The target, a glutaredoxin domain-containing protein from Clostridium botulinum: MIKVIGKENCPKCYITKKRLTDNEINFQYIDFEKDLNEKEQNEYISIARKQGQMALPLLFKNNTLVKTEDIL

The starting binder, a nanobody: QVQLQESGGGSVQAGGSLTLSCAASGYTSDTFRMGWFRQAPGKENEGVAAINLIIGITTYADSVKGRFTISRDNAKDTVYLRMNSLKPEDTAIYYCASYNSPNLGASGNAYWGQGTQVTVSS

A model of the two together, with the target as the first chain:
């Protein structure tokens, strides 16, 4: 299952959801600001920074951070 | 639909230990958090512990910190609650939930088990 971490007013998050939907890839959308507490937000930022990804959306496959192109 | 089945409840003396299990089955996951909630007679439902299934971050109620540990077996979609140093006030029906809202506040999109009784005698 693909998990997509995004937020409101995020054009890239919208584009990513559309690409996954158009390719018939099932995913759960998780709102970084509404669905995560501060401890979780900090951990997601830490994971992203270690892999050089500094912007939303973040995509996880089998609990591992991946890039959109690696799924498509 | 998701089905949650709790097990491991029972009776113990104060100071004792129990481990509860929650097995998820029949599932297409639209949730990323699992947790334990409890209800004692005449009291409101209280969140006890929760775990973020993606990154493993845990949350505990103040009343159980240092005594209870939530963990997960990734291979079986099973979540555990290890309860040590049990007190009579821990007596309750314990419910497993699968949900999305942060912390210990399961919301209307939650899936619930049927509960397992834990009784701690003096």
């Amino acid at each position: 299952m693909i998990k997509v971490i995004g937020k409101e007013n995020c054009p890239k998050c919208y584009i990513t959801k559309k690409r996954l939907t158009d390719n018939e890839i099932n995913f759960q959308y998780i709102d970084f600001e509404k669905d995560l507490n501060e401890k979780e937000q900090n951990e997601y930022i830490s994971i992203a920074r270690k892999q050089g990804q500094m912007a939303l959306p973040l995509l996880f496959k089998n609990n591992t951070l991946v890039k959109t192109e690696d799924i498509l | 639909q998701v089905q949650l089945q709790e097990s491991g409840g029972g009776s113990v003396q104060a100071g004792g230990s129990l481990t509860l299990s929650c097995a998820a089955s029949g599932y297409t996951s639209d949730t990323f958090r699992m947790g334990w909630f409890r209800q004692a007679p005449g009291k409101e439902n209280e969140g006890v512990a929760a775990i973020n299934l993606i990154i493993g971050i845990t949350t505990y109620a103040d009343s159980v910190k240092g005594r209870f540990t939530i963990s997960r077996d990734n291979a079986k979609d099973t979540v555990y609650l290890r309860m040590n140093s049990l007190k009579p006030e821990d007596t309750a029906i314990y419910y497993c939930a699968s949900y999305n809202s942060p912390n210990l506040g399961a919301s209307g999109n939650a899936y619930w088990g049927q509960g397992t009784q834990v009784t701690v005698s003096s």

The site spans the target's strand residues Gln28 and Ile30, a loop at Asp35 to Asn37, and a helical face bearing Lys39, Glu40, Glu43 and Tyr44. The binder's CDR1 and CDR3 loops meet the strand and loop, while CDR2 lays isoleucines against the helix.

All structures and changes in binding here are predicted, not measured. Numbering is sequential along each chain, not by an antibody scheme. Every mutation is in the binder, and each mutant is compared with the parent, the best design so far.

What do Asp30→Arg and Phe32→Leu do in CDR1?

Prediction: The modelled interaction gets weaker. In the parent, the Asp30 backbone hydrogen-bonds to target Gln28, and Phe32 rests against target Ile30, Asp35 and Leu36. The mutant cannot be placed reliably, so its contacts are unknown. Leucine may fill the ring's space poorly, but either mutation could be responsible.

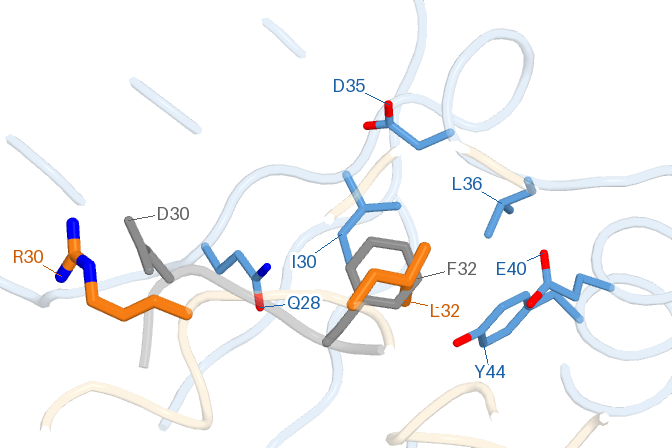
Asp30→Arg and Phe32→Leu near target Gln28, Ile30 and Leu36, with old side chains gray, new ones orange and target residues blue. Throughout, dashed lines are the polar contacts of just the one model drawn; some don't hold up in repeat predictions, and the text doesn't count them.

How about Asn52→Asp in CDR2 with Pro102→Lys in CDR3?

Prediction: Predicted binding is improved, and this mutant becomes the parent. Position 52 trades a hydrogen bond to target Glu40 for one to target Tyr44, although its new negative charge sits near that glutamate. Lys102 keeps proline's contact with target Asp35 and reaches neighbouring Leu36. Binder Ser29 also picks up target Met1 and Lys3. These additions may outweigh the repulsion, but neither mutation can be credited alone.

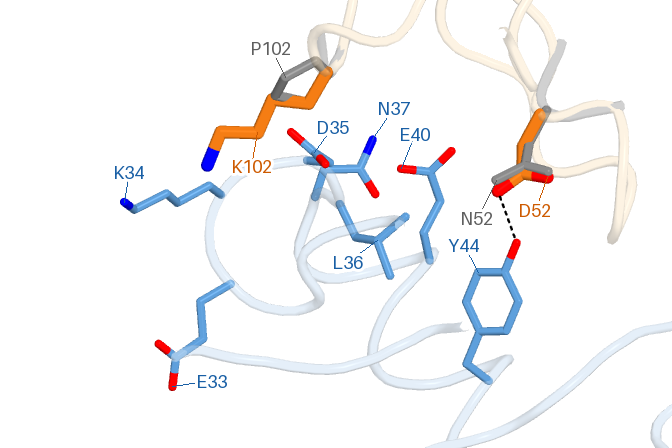
Asn52→Asp and Pro102→Lys with target Asp35, Leu36, Glu40 and Tyr44.

What follows from Asp52→Met and Ile57→Tyr in CDR2?

Prediction: A large predicted loss, with no trustworthy arrangement of the complex. Methionine cannot reproduce aspartate's hydrogen bond to target Tyr44, and tyrosine may be too bulky where Ile57 lies along target Lys39, Glu40 and Glu43.

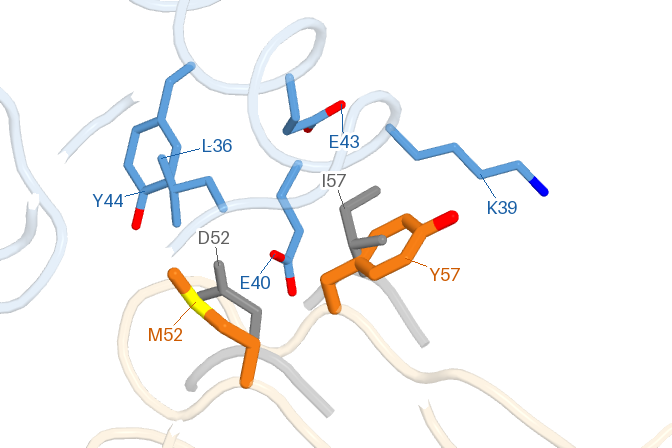
Asp52→Met and Ile57→Tyr with target Lys39, Glu40, Glu43 and Tyr44.

What does Thr31→Gly do in CDR1?

Prediction: The mutant is predicted to bind more weakly. The Thr31 backbone hydrogen-bonds to target Lys3, whereas glycine only grazes target Gln28. Binder Ser29 loses its backbone bond to the same lysine, suggesting that glycine's flexibility unsettles the loop.

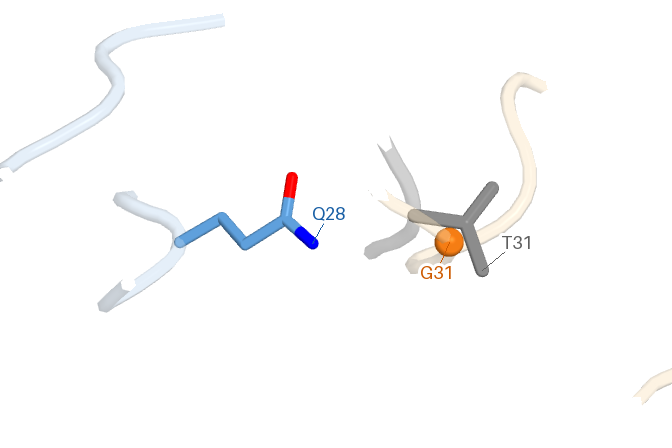
Thr31→Gly beside target Gln28.

How does Asn103→Asp in CDR3 fare?

Prediction: The modelled interaction gets stronger, and Asp103 is carried forward. Both side chains hydrogen-bond to target Asn37, and binder Phe32 loses contact with target Asp35. A carboxylate may accept that hydrogen bond better than the similarly shaped amide, though the contacts alone do not explain the gain.

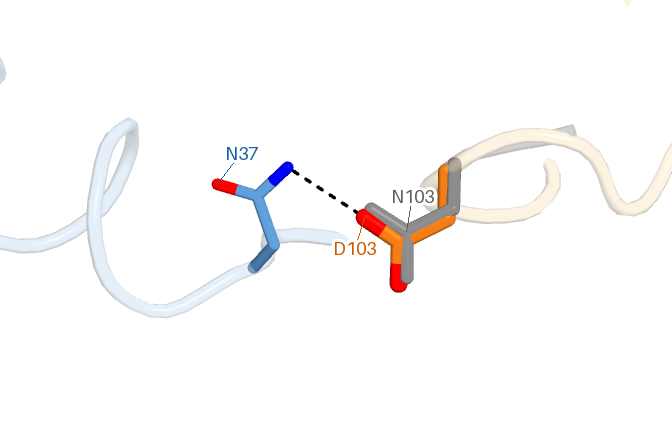
Asn103→Asp beside target Asn37.

What happens with Ser29→Leu in CDR1 and Asp103→Ile in CDR3?

Prediction: Predicted binding is sharply reduced. Ser29 lies against target Met1 and bonds through its backbone to target Lys3; leucine merely brushes target Met1 and Gln28. Isoleucine has no polar side chain for target Asn37 and finds no lasting partner. Both losses may contribute, despite a new contact between binder Ile55 and target Phe60.

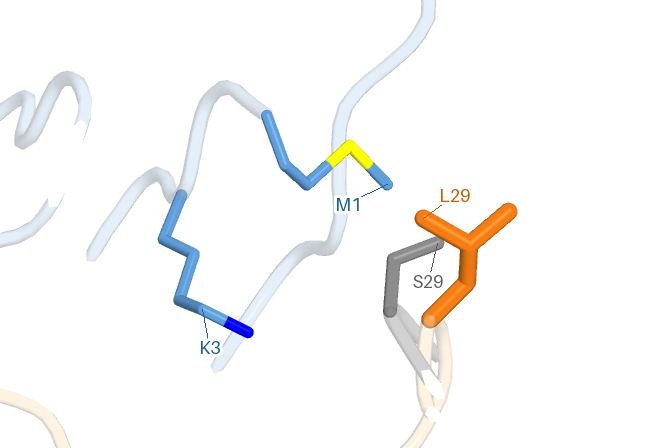
Ser29→Leu with target Met1 and Lys3.

And Phe32→Met in CDR1 with Asp103→Gly in CDR3?

Prediction: The modelled interaction gets much weaker. Methionine preserves the ring's contacts with target Ile30 and Leu36, but glycine gives up the hydrogen bond to target Asn37. Binder Leu53 also loses its backbone bond to target Asn63, and binder Ile55 leaves target Glu43. The missing aspartate is a plausible cause, though not isolated here.

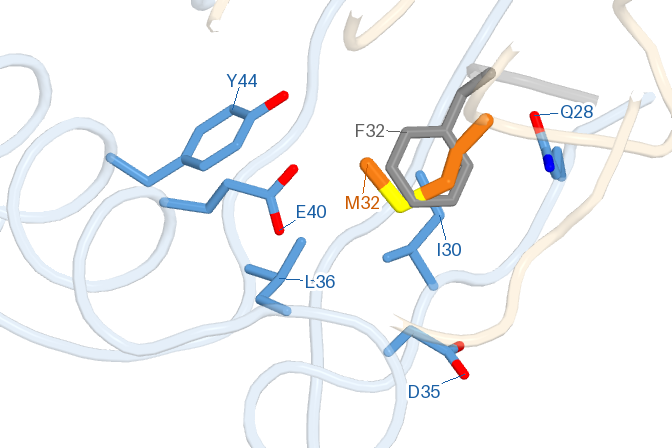
Phe32→Met with target Ile30 and Leu36.

What is the effect of Asn100→Arg in CDR3?

Prediction: A predicted loss. Asparagine's hydrogen bond to target Gln28 gives way to a salt bridge with target Asp35 and a bond to the backbone of target Tyr29. Meanwhile CDR1 rearranges its backbone bonds, and binder Leu53 loses target Asn63. The longer arginine may win its attractive contacts by disturbing the other loops.

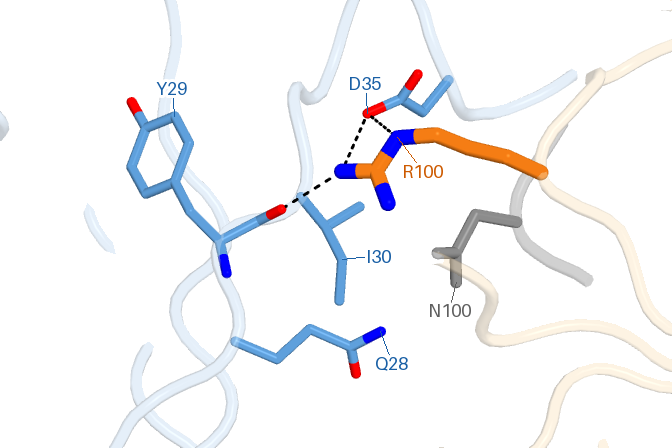
Asn100→Arg with target Gln28, Tyr29 and Asp35.

What do Ser101→Gly and Ala106→Pro do in CDR3?

Prediction: Predicted binding is essentially unchanged, so the parent stays. Neither original residue holds a consistent contact; Gly101 only skims target Asp35, and Pro106 remains unengaged. Binder Lys102 gains a bond to the backbone of target Glu33, while binder Thr58 loses its backbone bond to target Lys39, perhaps an even trade.

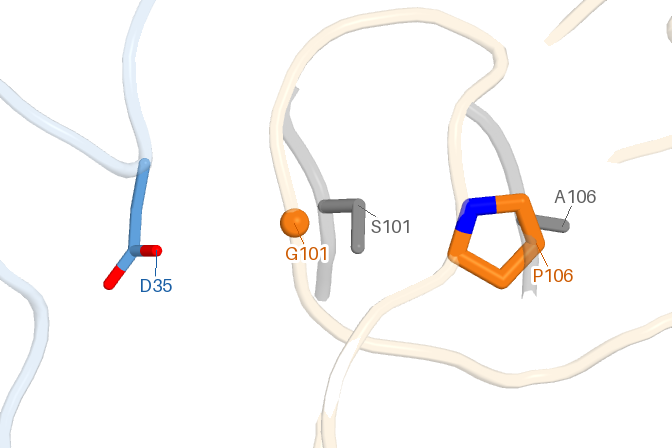
Ser101→Gly and Ala106→Pro with target Asp35.

What about Ser101→Gly alone?

Prediction: The mutant is predicted to bind about as tightly as the parent and is not kept. Neither serine nor glycine engages the target steadily, and the same exchange of bonds occurs at binder Lys102 and Thr58. The earlier proline therefore seems to matter little.

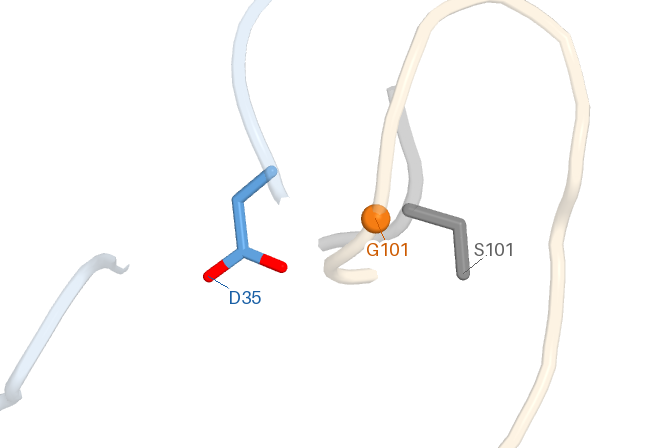
Ser101→Gly near target Asp35.

How does Thr31→Gly fare now that the parent carries Asp103?

Prediction: Predicted binding is reduced. Threonine here makes only light contact with target Lys3 and Gln28, and glycine only with the latter. Yet binder Ser29 and Thr58 lose their backbone bonds to the target, and binder Ile55 leaves target Ile47, so the effect is probably indirect.

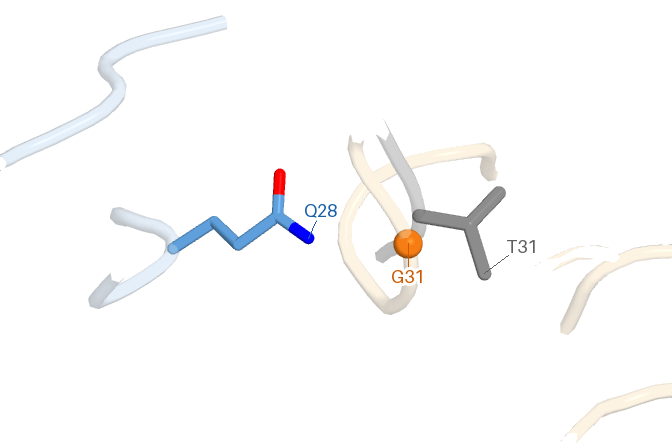
Thr31→Gly near target Gln28.

What comes of Thr31→Gln with Arg33→Ser in CDR1?

Prediction: The mutant is predicted to bind far more weakly, and its position on the target is uncertain. Thr31 makes little contact in the parent, but Arg33 forms a salt bridge with target Glu40 and bonds to the backbone of target Asp35. Serine lacks both the charge and the reach, a likely explanation, although glutamine may contribute.

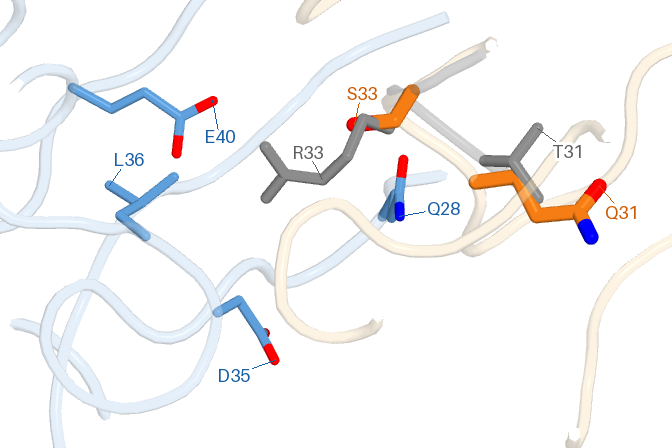
Thr31→Gln and Arg33→Ser, laid onto the parent's pose, with target Gln28, Asp35 and Glu40.

What do Ser29→Lys and Asp30→Asn do in CDR1?

Prediction: A predicted gain, and both mutations join the parent. Position 29 still touches target Met1, and the backbone bonds to target Lys3 and Gln28 persist, while binder Thr58 loses its bond to target Lys39. The contacts do not explain the gain. Together the mutations make CDR1 more positive, which may suit this acidic site.

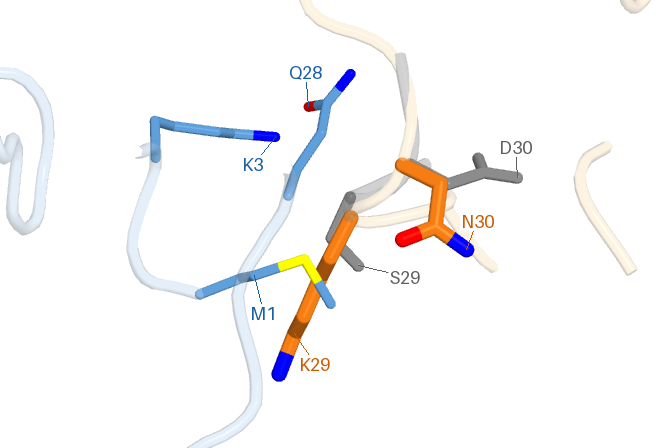
Ser29→Lys and Asp30→Asn with target Met1, Lys3 and Gln28.

How about Thr31→Val and Phe32→Trp in the same loop?

Prediction: The modelled interaction gets weaker. Tryptophan adds target Gln28 and Asp35 to phenylalanine's contacts, but position 31 loses its backbone bond to target Lys3. Binder Asn100 loses its bond to target Gln28, and binder Asp52 and Ile55 no longer press against target Glu40, although binder Thr58 regains its bond. The larger ring may displace its neighbours, but valine's share is unknown.

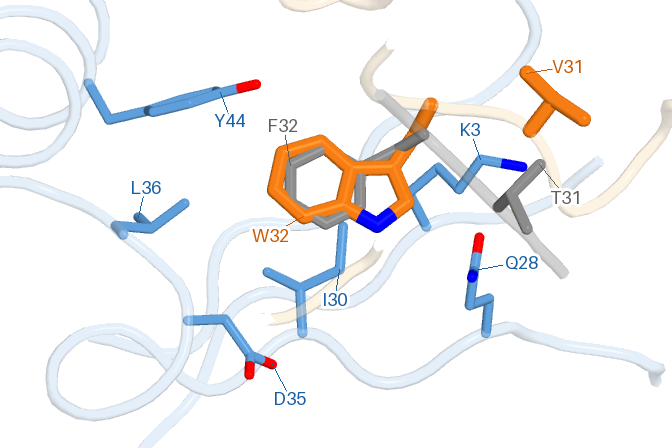
Thr31→Val and Phe32→Trp with target Lys3, Gln28, Ile30, Asp35 and Leu36.

What does Asp103→Arg do in CDR3?

Prediction: Predicted binding is greatly reduced. The hydrogen bond to target Asn37 disappears, and arginine finds no stable partner. New contacts from binder Lys102 to target Glu33 and Lys34 do not compensate. This single mutation supports the inference that position 103 needs a short hydrogen-bond acceptor.

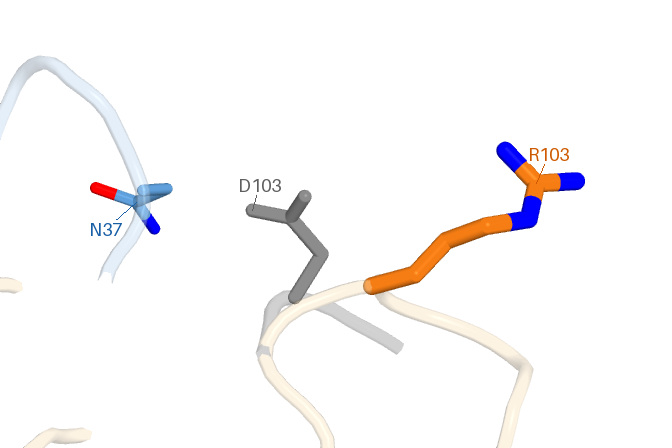
Asp103→Arg near target Asn37.

What if Thr31→Gly in CDR1 comes with Thr58→Ala in CDR2?

Prediction: Predicted binding is roughly unchanged, and the parent stays. Glycine just brushes target Gln28, and binder positions 29 and 31 lose their backbone bonds to target Lys3. Alanine gives up only a faint contact with target Lys39. The contacts do not show why glycine is tolerated here; either Ala58 or the altered parent could account for it.

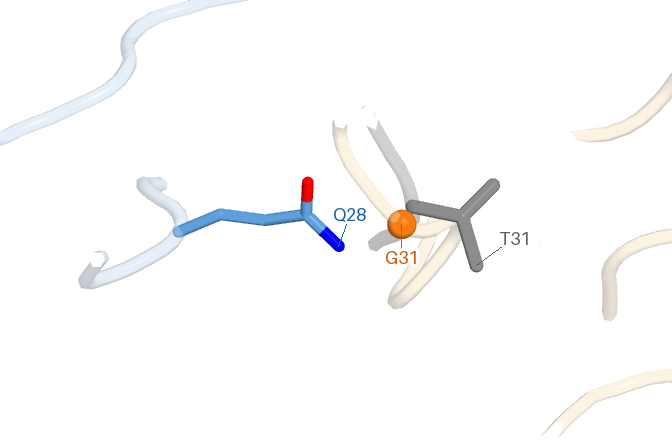
Thr31→Gly with target Gln28.

The best design overall carries Ser29→Lys, Asp30→Asn, Asn52→Asp, Pro102→Lys and Asn103→Asp. It is predicted to bind far more tightly than the starting nanobody, with a confidently modelled interface.

Its sequence: QVQLQESGGGSVQAGGSLTLSCAASGYTKNTFRMGWFRQAPGKENEGVAAIDLIIGITTYADSVKGRFTISRDNAKDTVYLRMNSLKPEDTAIYYCASYNSKDLGASGNAYWGQGTQVTVSS

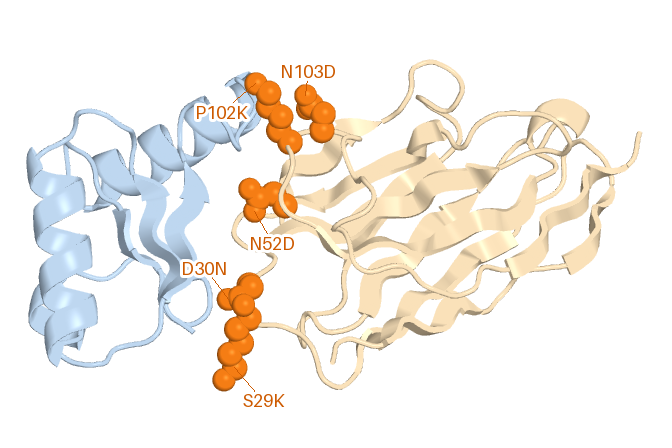
The whole final complex, with the target pale blue, the binder pale orange and side chains that differ from the start as orange spheres.

Against this target, the predictions favor a CDR1 whose backbone at positions 29 to 31 bonds to target Lys3 and Gln28, with Lys29 and Asn30 as a pair and threonine the safest choice at 31. Binder Phe32 supplies a hydrophobic ring for target Ile30 and Leu36, and binder Arg33 a long, positive side chain for target Glu40. In CDR2, the nonpolar Ile54, Ile55 and Ile57 cover the target's helix and Phe60. Binder Asp52, bonding to target Tyr44, is favored together with binder Lys102. CDR3 does best with short polar side chains at 100 and 103: asparagine for target Gln28 and, most clearly, aspartate for target Asn37.

The predictions disfavor arginine at binder positions 100 and 103, and usually glycine at 31. Every mutant replacing binder Phe32, Arg33 or Ile57 also shows a predicted loss, though each carries a second mutation. Extra contacts from a larger side chain appear to be a poor trade when they cost existing hydrogen bonds.